# Mutating an antibody Fv against archaeal translation initiation factor 1A

The starting design was an antibody Fv modelled against archaeal translation initiation factor 1A. All structures and binding effects described here were computed, not measured.

Target: MAYYKKRKNEPDEEHVRVILPNKNKGEVFGYIERKAGAYRMYVRCADGKVRMCRIPGAKRRRMWIRENDLVIIKPWELEEDTKGDIVHLYTKGQEANLRGRGFLKAFETEI

Starting design: VH: DVQLQESGPSLVKPSQTLSLTCSVTGDSITSDWWSWIRKFPGNRLEYMGFVFYSGGVYYNPSLKSRISITRDTSKNQYYLDLNSVTTEDTATYYCANRKLNYWGQGTLVTVSA VL: DIVLTQSPATLSVTPGNSVSLSCRASQSLMELLHWYQQKSHESPRLLIKYASILESGIPSRFSGSGSGTDFTLSINSVETEDFGMYFCQQSISRPYTFGGGTKLEIK

Co-folded model of the target and the binder:
């Protein structure tokens, strides 16, 4: 472990990064509207669409999703307006960080 | 425990602006989305628009050129302004939260010369 | 705009009998369809959310079913307090819209 990089003005949580949706992959923010099953839920997305989204099998043990949680959605290519995968779950602290930085304006304005 | 109460004039003349206040108690106005809905004679309901907890707004396109929804977080109130009213705007006006499980009592506004 | 068509427009029933009210949507709502009751001189009251979930405090004689475009509100053993207007409302697409209502009245 010969190399370590520290960024100026980072707090004790220097390595915690709040990831963003990858626009090149069509990813979008979403808020959980309602669970529809154990691993399926309706998600109200930042592009104004409601999607039936699933937790991919590889992530099912690690995602405890509740109503009003903020997530990243990857829409399905063939049903991109109505279906998607949940690829990331934010904590409430991460959500507050994103809101303070203006990334959640799509939920706060007319789309 | 959340309560909403509409207030404002019951009679407005055509071409004037209809202005209503919704007073919210039992919850902070910054913790939810707050809506205006109206019911016309003949039992037709129309969702007019809402204000987000952040202050952003959504307006029904049928009203977009005439409607304004605003709020005052210090008074825990939000407001409806509807410009250039006609007799077709005669309705009972309701305020409600995002889930529409808390409604005000409604206030009848008549638009008449 | 998504059109919600409720039928019948009026339903006359003797207390104690069961009824079903229909709401049909012009396009799929998935399960984002909600039911409201409005009695004379009262504000609307949420009964059923997301097609089938009973709102807290609503009697269990009310139930909802359906998804997509066809939805049903059922009242098992209608009571005299149940007479009034019933509306469906969709929340999948803006502008959110209501059905035209079904009047439930005593026979």
């Amino acid at each position: 472990m010969a190399y370590y990089k520290k960024r100026k003005n980072e707090p004790d949580e220097e390595h915690v990064r709040v990831i963003l949706p990858n626009k090149n992959k069509g990813e979008v923010f979403g808020y959980i509207e309602r669970k529809a099953g154990a691993y399926r839920m309706y998600v109200r997305c930042a592009d104004g669409k409601v999607r039936m989204c699933r937790i991919p099998g590889a992530k099912r043990r690690r995602m405890w999703i509740r109503e009003n949680d903020l997530v990243i959605i990857k829409p399905w290519e063939l049903e991109e307006d109505t279906k998607g995968d949940i690829v990331h779950l934010y904590t409430k602290g991460q959500e507050a960080n994103l809101r303070g930085r203006g990334f959640l304006k799509a939920f706060e304005t007319e789309i | 425990d959340v309560q909403l109460q509409e207030s404002g004039p019951s009679l407005v003349k055509p071409s004037q602006t209809l202005s209503l206040t919704c007073s919210v108690t039992g919850d902070s106005i910054t913790s939810d989305w707050w809506s205006w809905i109206r019911k016309f004679p003949g039992n037709r309901l129309e969702y007019m628009g809402f204000v987000f907890y952040s202050g952003g707004v959504y307006y029904n396109p049928s009203l977009k050129s005439r409607i304004s929804i605003t709020r005052d977080t210090s008074k825990n109130q939000y407001y409806l302004d509807l410009n250039s009213v006609t007799t077709e705007d005669t309705a009972t006006y309701y305020c409600a939260n995002r889930k529409l499980n808390y409604w005000g009592q409604g206030t009848l506004v008549t638009v008449s010369a | 705009d998504i059109v919600l068509t409720q039928s019948p427009a009026t339903l006359s029933v003797t207390p104690g009998n069961s009824v079903s009210l229909s709401c049909r949507a012009s396009q799929s709502l998935m399960e984002l369809l909600h039911w409201y009751q409005q009695k004379s001189h009262e504000s609307p009251r949420l009964l059923i959310k997301y097609a089938s979930i009973l709102e807290s405090g609503i009697p269990s004689r009310f139930s909802g079913s359906g998804s997509g475009t066809d939805f049903t509100l059922s009242i098992n053993s209608v009571e005299t307090e149940d007479f009034g207007m019933y509306f469906c409302q969709q929340s999948i697409s803006r502008p959110y819209t209501f059905g035209g209502g079904t009047k439930l009245e005593i026979k």

Numbering runs sequentially along each chain, and binder residues are labelled heavy or light. The light chain lay across the target's strands: light Glu31 formed a salt bridge with target Arg34, light Leu32 rested against target Tyr42 and Val50, and light Tyr50 hydrogen-bonded to target Glu33. The heavy chain's CDR-H2 loop reached target Arg99, Phe107, Glu108 and Glu110. Each variant was built on, and compared with, the best design so far, called the baseline.

## Tryptophan in place of heavy Tyr58

With tryptophan in place of heavy Tyr58, predicted affinity stayed about where it was. The tyrosine had lain against target Glu110, whereas the indole met target Glu108 in a shifted pose. Heavy Trp33 gained contact with target Tyr31 and Asn68, but heavy Phe52 left target Glu108. Gains and losses apparently balanced, and the tyrosine was retained.

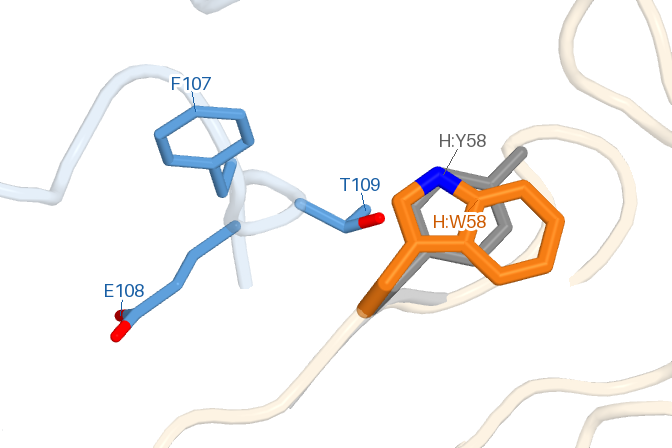
Tryptophan in place of heavy Tyr58 near target Phe107, Glu108 and Thr109, with the old binder laid onto the new pose (old side chain gray, new orange, target residues blue). Dashes in these pictures mark polar contacts in a single prediction; the description keeps to bonds found in a majority of the models.

## Threonine in place of heavy Ser54, phenylalanine in place of light Leu32

The consequence of these two mutations was stronger predicted binding. The phenylalanine, in CDR-L1, kept the leucine's contacts with target Tyr42 and Val50 and added Glu33, suggesting that a flat ring covered this surface better. The threonine lost the serine's hydrogen bond to target Glu108. Although their contributions could not be separated, both entered the baseline.

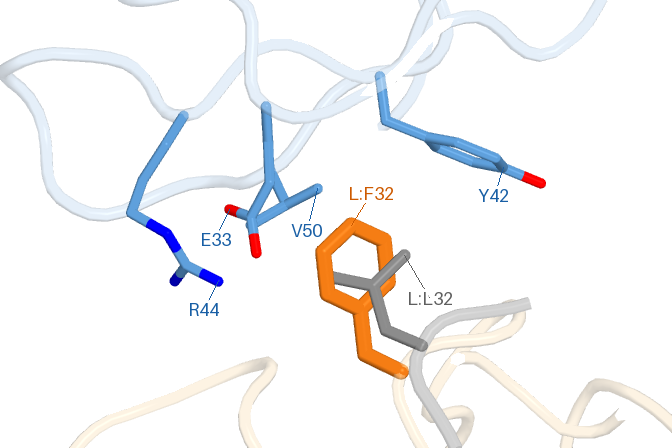
Phenylalanine in place of light Leu32, with target Glu33, Tyr42, Arg44 and Val50.

## Histidine in place of heavy Phe52

Under the mutation to histidine at heavy 52, predicted affinity went up. The smaller ring stayed against target Glu108 but no longer packed against Phe107, while heavy Thr54 settled onto target Glu108. A ring capable of hydrogen bonding may have suited these polar surroundings. The histidine was carried forward.

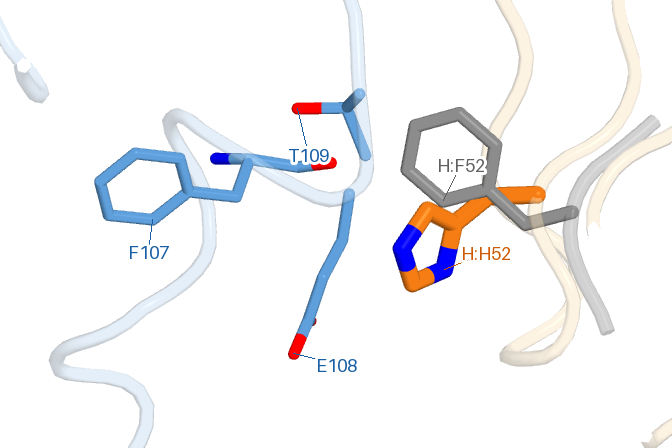
Histidine in place of heavy Phe52, with target Phe107, Glu108 and Thr109.

## Asparagines in place of heavy His52 and Tyr59

The binder bearing both asparagines was predicted to engage the target less tightly than the baseline. Heavy 52 still touched target Glu108, and heavy 59 had no steady contact before or after. Only heavy Thr54's contact with target Glu108 disappeared, which explained little. Neither mutation was kept.

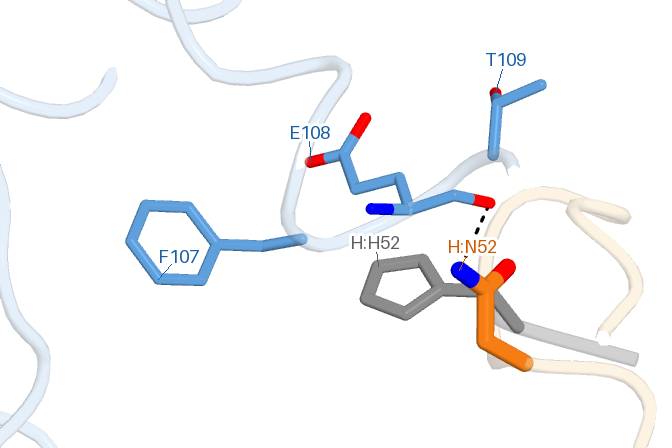
Asparagine in place of heavy His52, with target Phe107, Glu108 and Thr109.

## Arginines in place of heavy Tyr53 and light Phe32

Within the binder, these two arginines greatly decreased predicted affinity. No reliable pose emerged. The tyrosine had hydrogen-bonded to target Arg99, and the phenylalanine had sat near target Arg44, so either new positive charge might have been repelled. The pair was discarded.

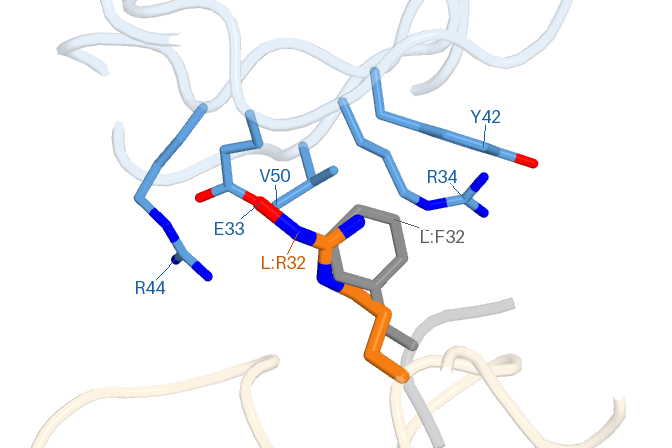
Arginine in place of light Phe32, with target Glu33, Arg34, Tyr42, Arg44 and Val50.

## Tryptophan in place of light Phe32

Following the mutation to tryptophan at light 32, the complex showed severely impaired predicted binding. The binder could not be placed with confidence. The larger ring may have been harder to seat against target Glu33, Tyr42 and Val50, and phenylalanine stayed.

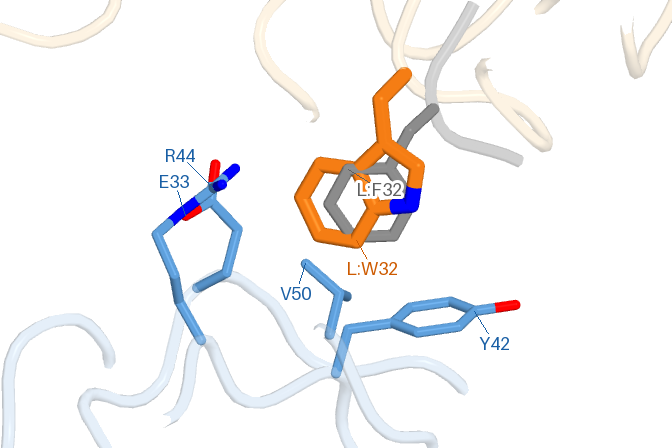
Tryptophan in place of light Phe32, with target Glu33, Tyr42, Arg44 and Val50.

## Serine in place of heavy Tyr53

With serine in place of heavy Tyr53, predicted affinity rose. The hydrogen bond to target Arg99 vanished, and the serine only grazed target Lys92. However, the pose shifted: heavy His52 and Thr54 left target Glu108, heavy Trp33 met target Tyr31 and Asn68, and heavy Thr30 made a backbone hydrogen bond with target Lys92. Removing bulk probably allowed a better seating, and this variant became the baseline.

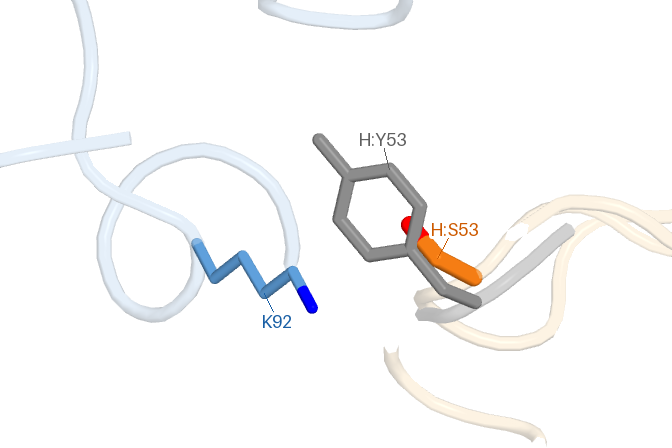
Serine in place of heavy Tyr53 near target Lys92, with the old binder laid onto the new pose.

## Lysine in place of light Arg94, phenylalanine in place of light Tyr96

The consequence of these CDR-L3 mutations was strengthened predicted binding. Light Arg94 had sat close to the like-charged target Arg44, whereas the lysine merely brushed target Phe107. The new phenylalanine packed against target Arg44, where the tyrosine had made no steady contact. Either reduced repulsion or added packing could have helped, although heavy Arg98 now approached target Arg44 too. Both mutations were adopted.

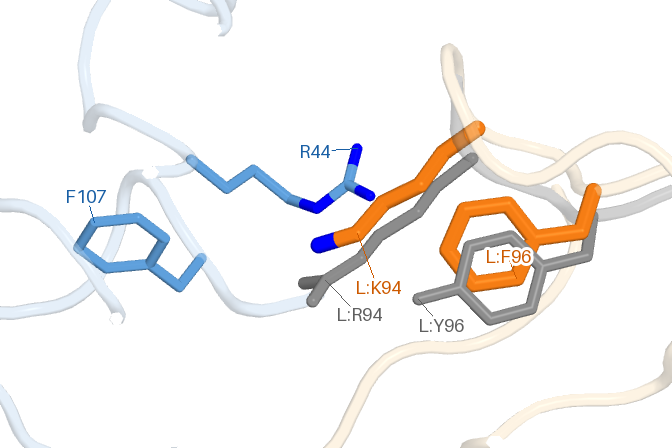
Lysine in place of light Arg94 and phenylalanine in place of light Tyr96, with target Arg44 and Phe107.

## Serine in place of heavy Thr54, valine in place of light Ile92

Under these two mutations, predicted affinity went down. Heavy Thr54 by now hydrogen-bonded to Glu95 and Arg99 on a target helix. Serine preserved those bonds but lost contact with target Ala96, touching Arg99 instead. Valine kept the backbone hydrogen bond to target Arg44 but no longer reached Val50. Either missing carbon could have mattered, and the baseline stood.

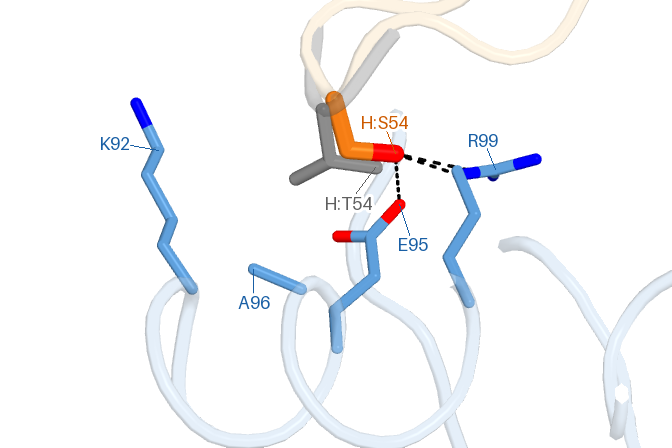
Serine in place of heavy Thr54, with target Lys92, Glu95, Ala96 and Arg99.

## Isoleucine in place of heavy Thr54

The binder bearing isoleucine at heavy 54 was predicted to engage the target far less tightly than the baseline. Isoleucine is branched like threonine but has no hydroxyl, and it touched target Glu95 and Arg99 without hydrogen-bonding to either. Heavy His52 also lost target Arg99 and Phe107. This charged patch evidently favored a small polar group, so threonine remained.

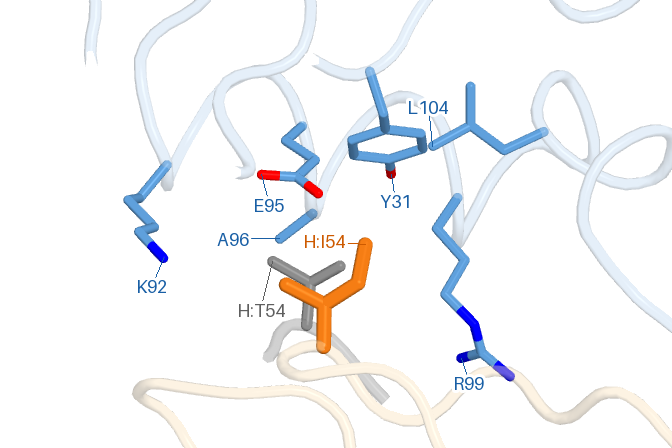
Isoleucine in place of heavy Thr54, with target Tyr31, Lys92, Glu95, Ala96, Arg99 and Leu104.

## Arginine in place of light Glu31

Within the binder, arginine in place of light Glu31 sharply decreased predicted affinity. The glutamate had formed a salt bridge with target Arg34 and a hydrogen bond with target Tyr42; the arginine held no steady contact. Reversing the charge presumably turned attraction into repulsion, and the mutation was dropped.

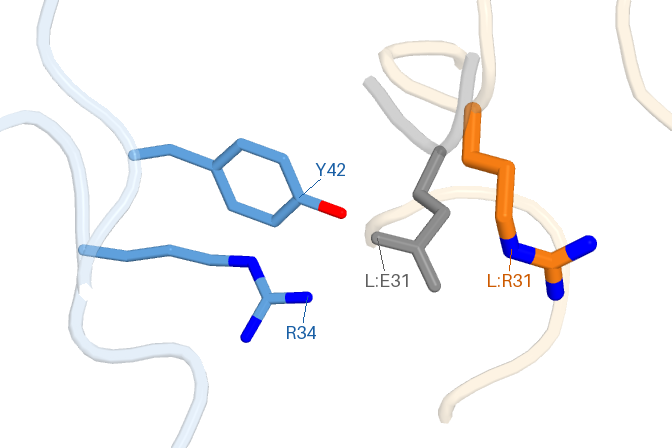
Arginine in place of light Glu31, with target Arg34 and Tyr42.

## Serine in place of heavy Thr54, leucine in place of light Phe32

Following these two reversions, the complex showed greatly impaired predicted binding. Serine kept its hydrogen bonds to target Glu95 and Arg99 but no longer packed against the helix. Leucine held target Tyr42 and Val50 but lost Glu33. Thinner packing at either site, or both, was the likely cost, and the baseline was unchanged.

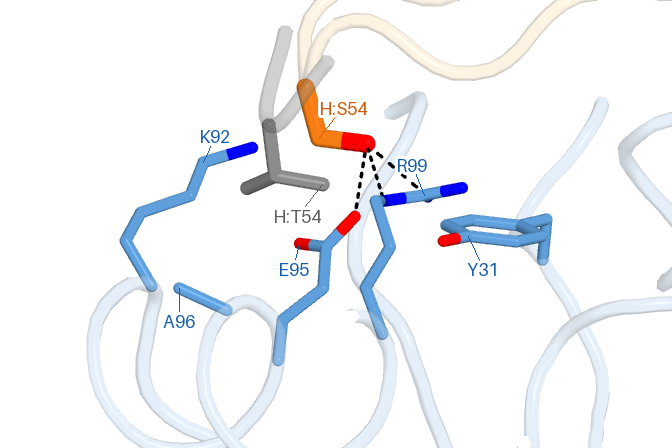
Serine in place of heavy Thr54, with target Tyr31, Lys92, Glu95, Ala96 and Arg99.

## Phenylalanine in place of heavy Trp33, lysine in place of heavy Ser53

With these two mutations, predicted affinity fell steeply. Neither new side chain contacted the target steadily. The tryptophan's packing against target Tyr31 and Asn68 was lost, as was heavy Asp32's hydrogen bond to target Asn68, and the pose shifted. The smaller ring may have fallen short, or the lysine may have been repelled by target Lys92. Neither was retained.

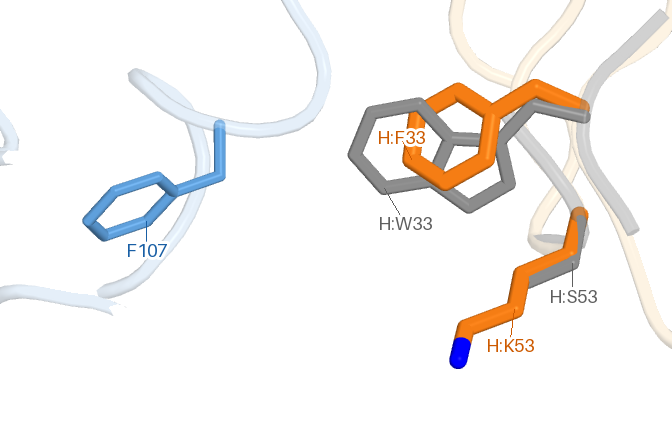
Phenylalanine in place of heavy Trp33 and lysine in place of heavy Ser53, with target Phe107 and the old binder laid onto the new pose.

## Phenylalanine in place of heavy Tyr59, tryptophan in place of light Phe32

The consequence of this pair of mutations was weakened predicted binding. Heavy 59 kept its packing and backbone hydrogen bond with target Thr109. This time the tryptophan did fit against target Glu33, Tyr42 and Val50, but neighboring light Glu31 lost its salt bridge to target Arg34. The larger ring may have disturbed its surroundings, though it was not tested alone on this baseline. Both were set aside.

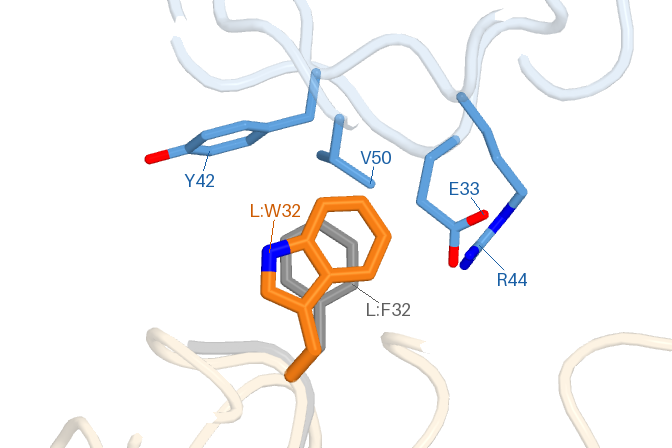
Tryptophan in place of light Phe32, with target Glu33, Tyr42, Arg44 and Val50.

## Aspartate in place of light Phe32

Under the mutation to aspartate at light 32, predicted affinity went down sharply. No dependable pose was found. A short carboxylate would cover target Tyr42 and Val50 poorly and could repel target Glu33. Phenylalanine was kept.

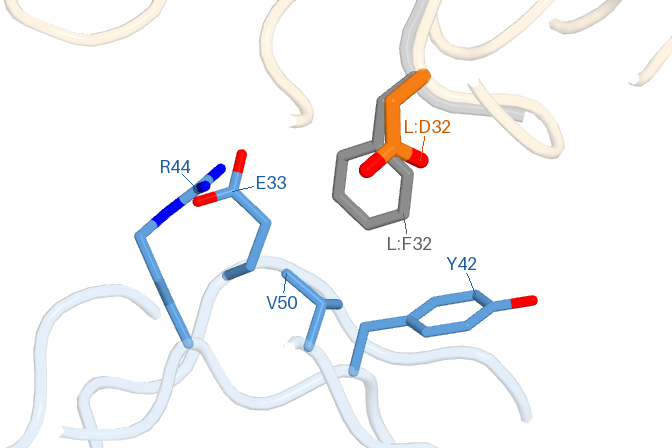
Aspartate in place of light Phe32, with target Glu33, Tyr42, Arg44 and Val50 and the variant laid onto the earlier design's pose.

## Histidine in place of light Phe32, methionine in place of light Ile92

The binder bearing these two mutations was predicted to engage the target much less tightly than the baseline. Histidine hydrogen-bonded to target Glu33 and touched Val50 but lost Tyr42, while heavy Arg98 traded its salt bridge with target Glu33 for one with Glu67. Methionine reproduced the isoleucine's contacts. Lost aromatic packing was a plausible cause, though not an isolated one, and neither mutation was adopted.

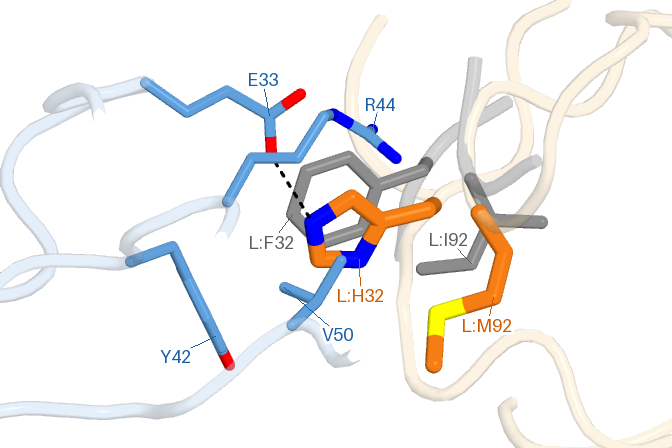
Histidine in place of light Phe32 and methionine in place of light Ile92, with target Glu33, Tyr42, Arg44 and Val50.

## Arginine in place of heavy Thr54

Within the binder, arginine in place of heavy Thr54 greatly decreased predicted affinity. It formed a salt bridge with target Glu108 but lost the threonine's hydrogen bonds and lay beside the like-charged target Arg99. The pose shifted, pulling heavy Asp32 and Trp33 off target Asn68. One new ion pair apparently could not repay those losses, and threonine stayed.

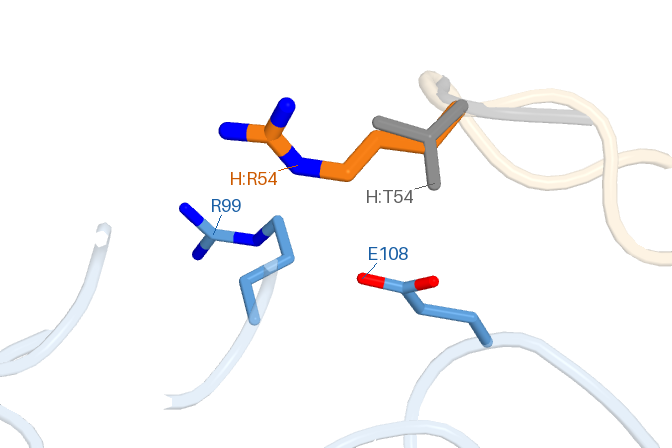
Arginine in place of heavy Thr54, with target Arg99 and Glu108 and the old binder laid onto the new pose.

## The resulting design and what the target favors

The best design carried heavy His52, Ser53 and Thr54 with light Phe32, Lys94 and Phe96. It was predicted to bind far better than the starting design, through a confidently modelled interface.

Final design: VH: DVQLQESGPSLVKPSQTLSLTCSVTGDSITSDWWSWIRKFPGNRLEYMGFVHSTGGVYYNPSLKSRISITRDTSKNQYYLDLNSVTTEDTATYYCANRKLNYWGQGTLVTVSA VL: DIVLTQSPATLSVTPGNSVSLSCRASQSLMEFLHWYQQKSHESPRLLIKYASILESGIPSRFSGSGSGTDFTLSINSVETEDFGMYFCQQSISKPFTFGGGTKLEIK

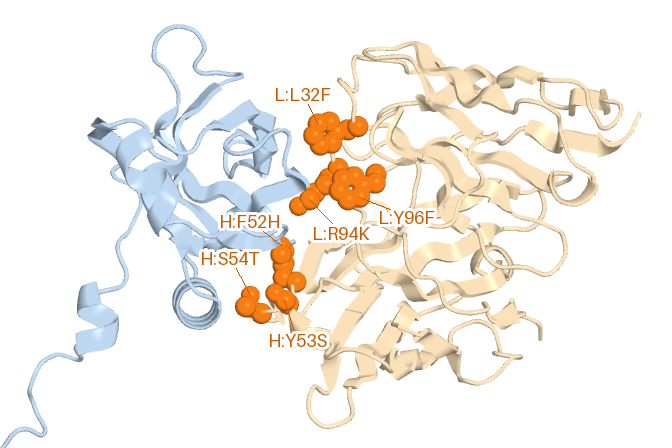
The whole final complex, with the target pale blue, the binder pale orange and the side chains that differ from the start as orange spheres.

On the target's strands, the predictions favored phenylalanine at light 32 over target Glu33, Tyr42 and Val50, and an acid at light 31 facing target Arg34. The preferred designs also had light Ile92 reaching target Val50, light Phe96 against target Arg44, and heavy Trp33 against target Tyr31 and Asn68, although none of these was tested singly.

On the helical side, they favored histidine at heavy 52, a small residue at heavy 53, and threonine at heavy 54, whose hydroxyl and methyl suited target Glu95, Arg99 and Ala96. Heavy Arg98 and Lys99 supplied salt bridges to target Glu33 and Glu67, but were never varied.

The predictions argued against positive charge at light 31, charged or larger side chains at light 32, and bulky or purely hydrophobic ones at heavy 54.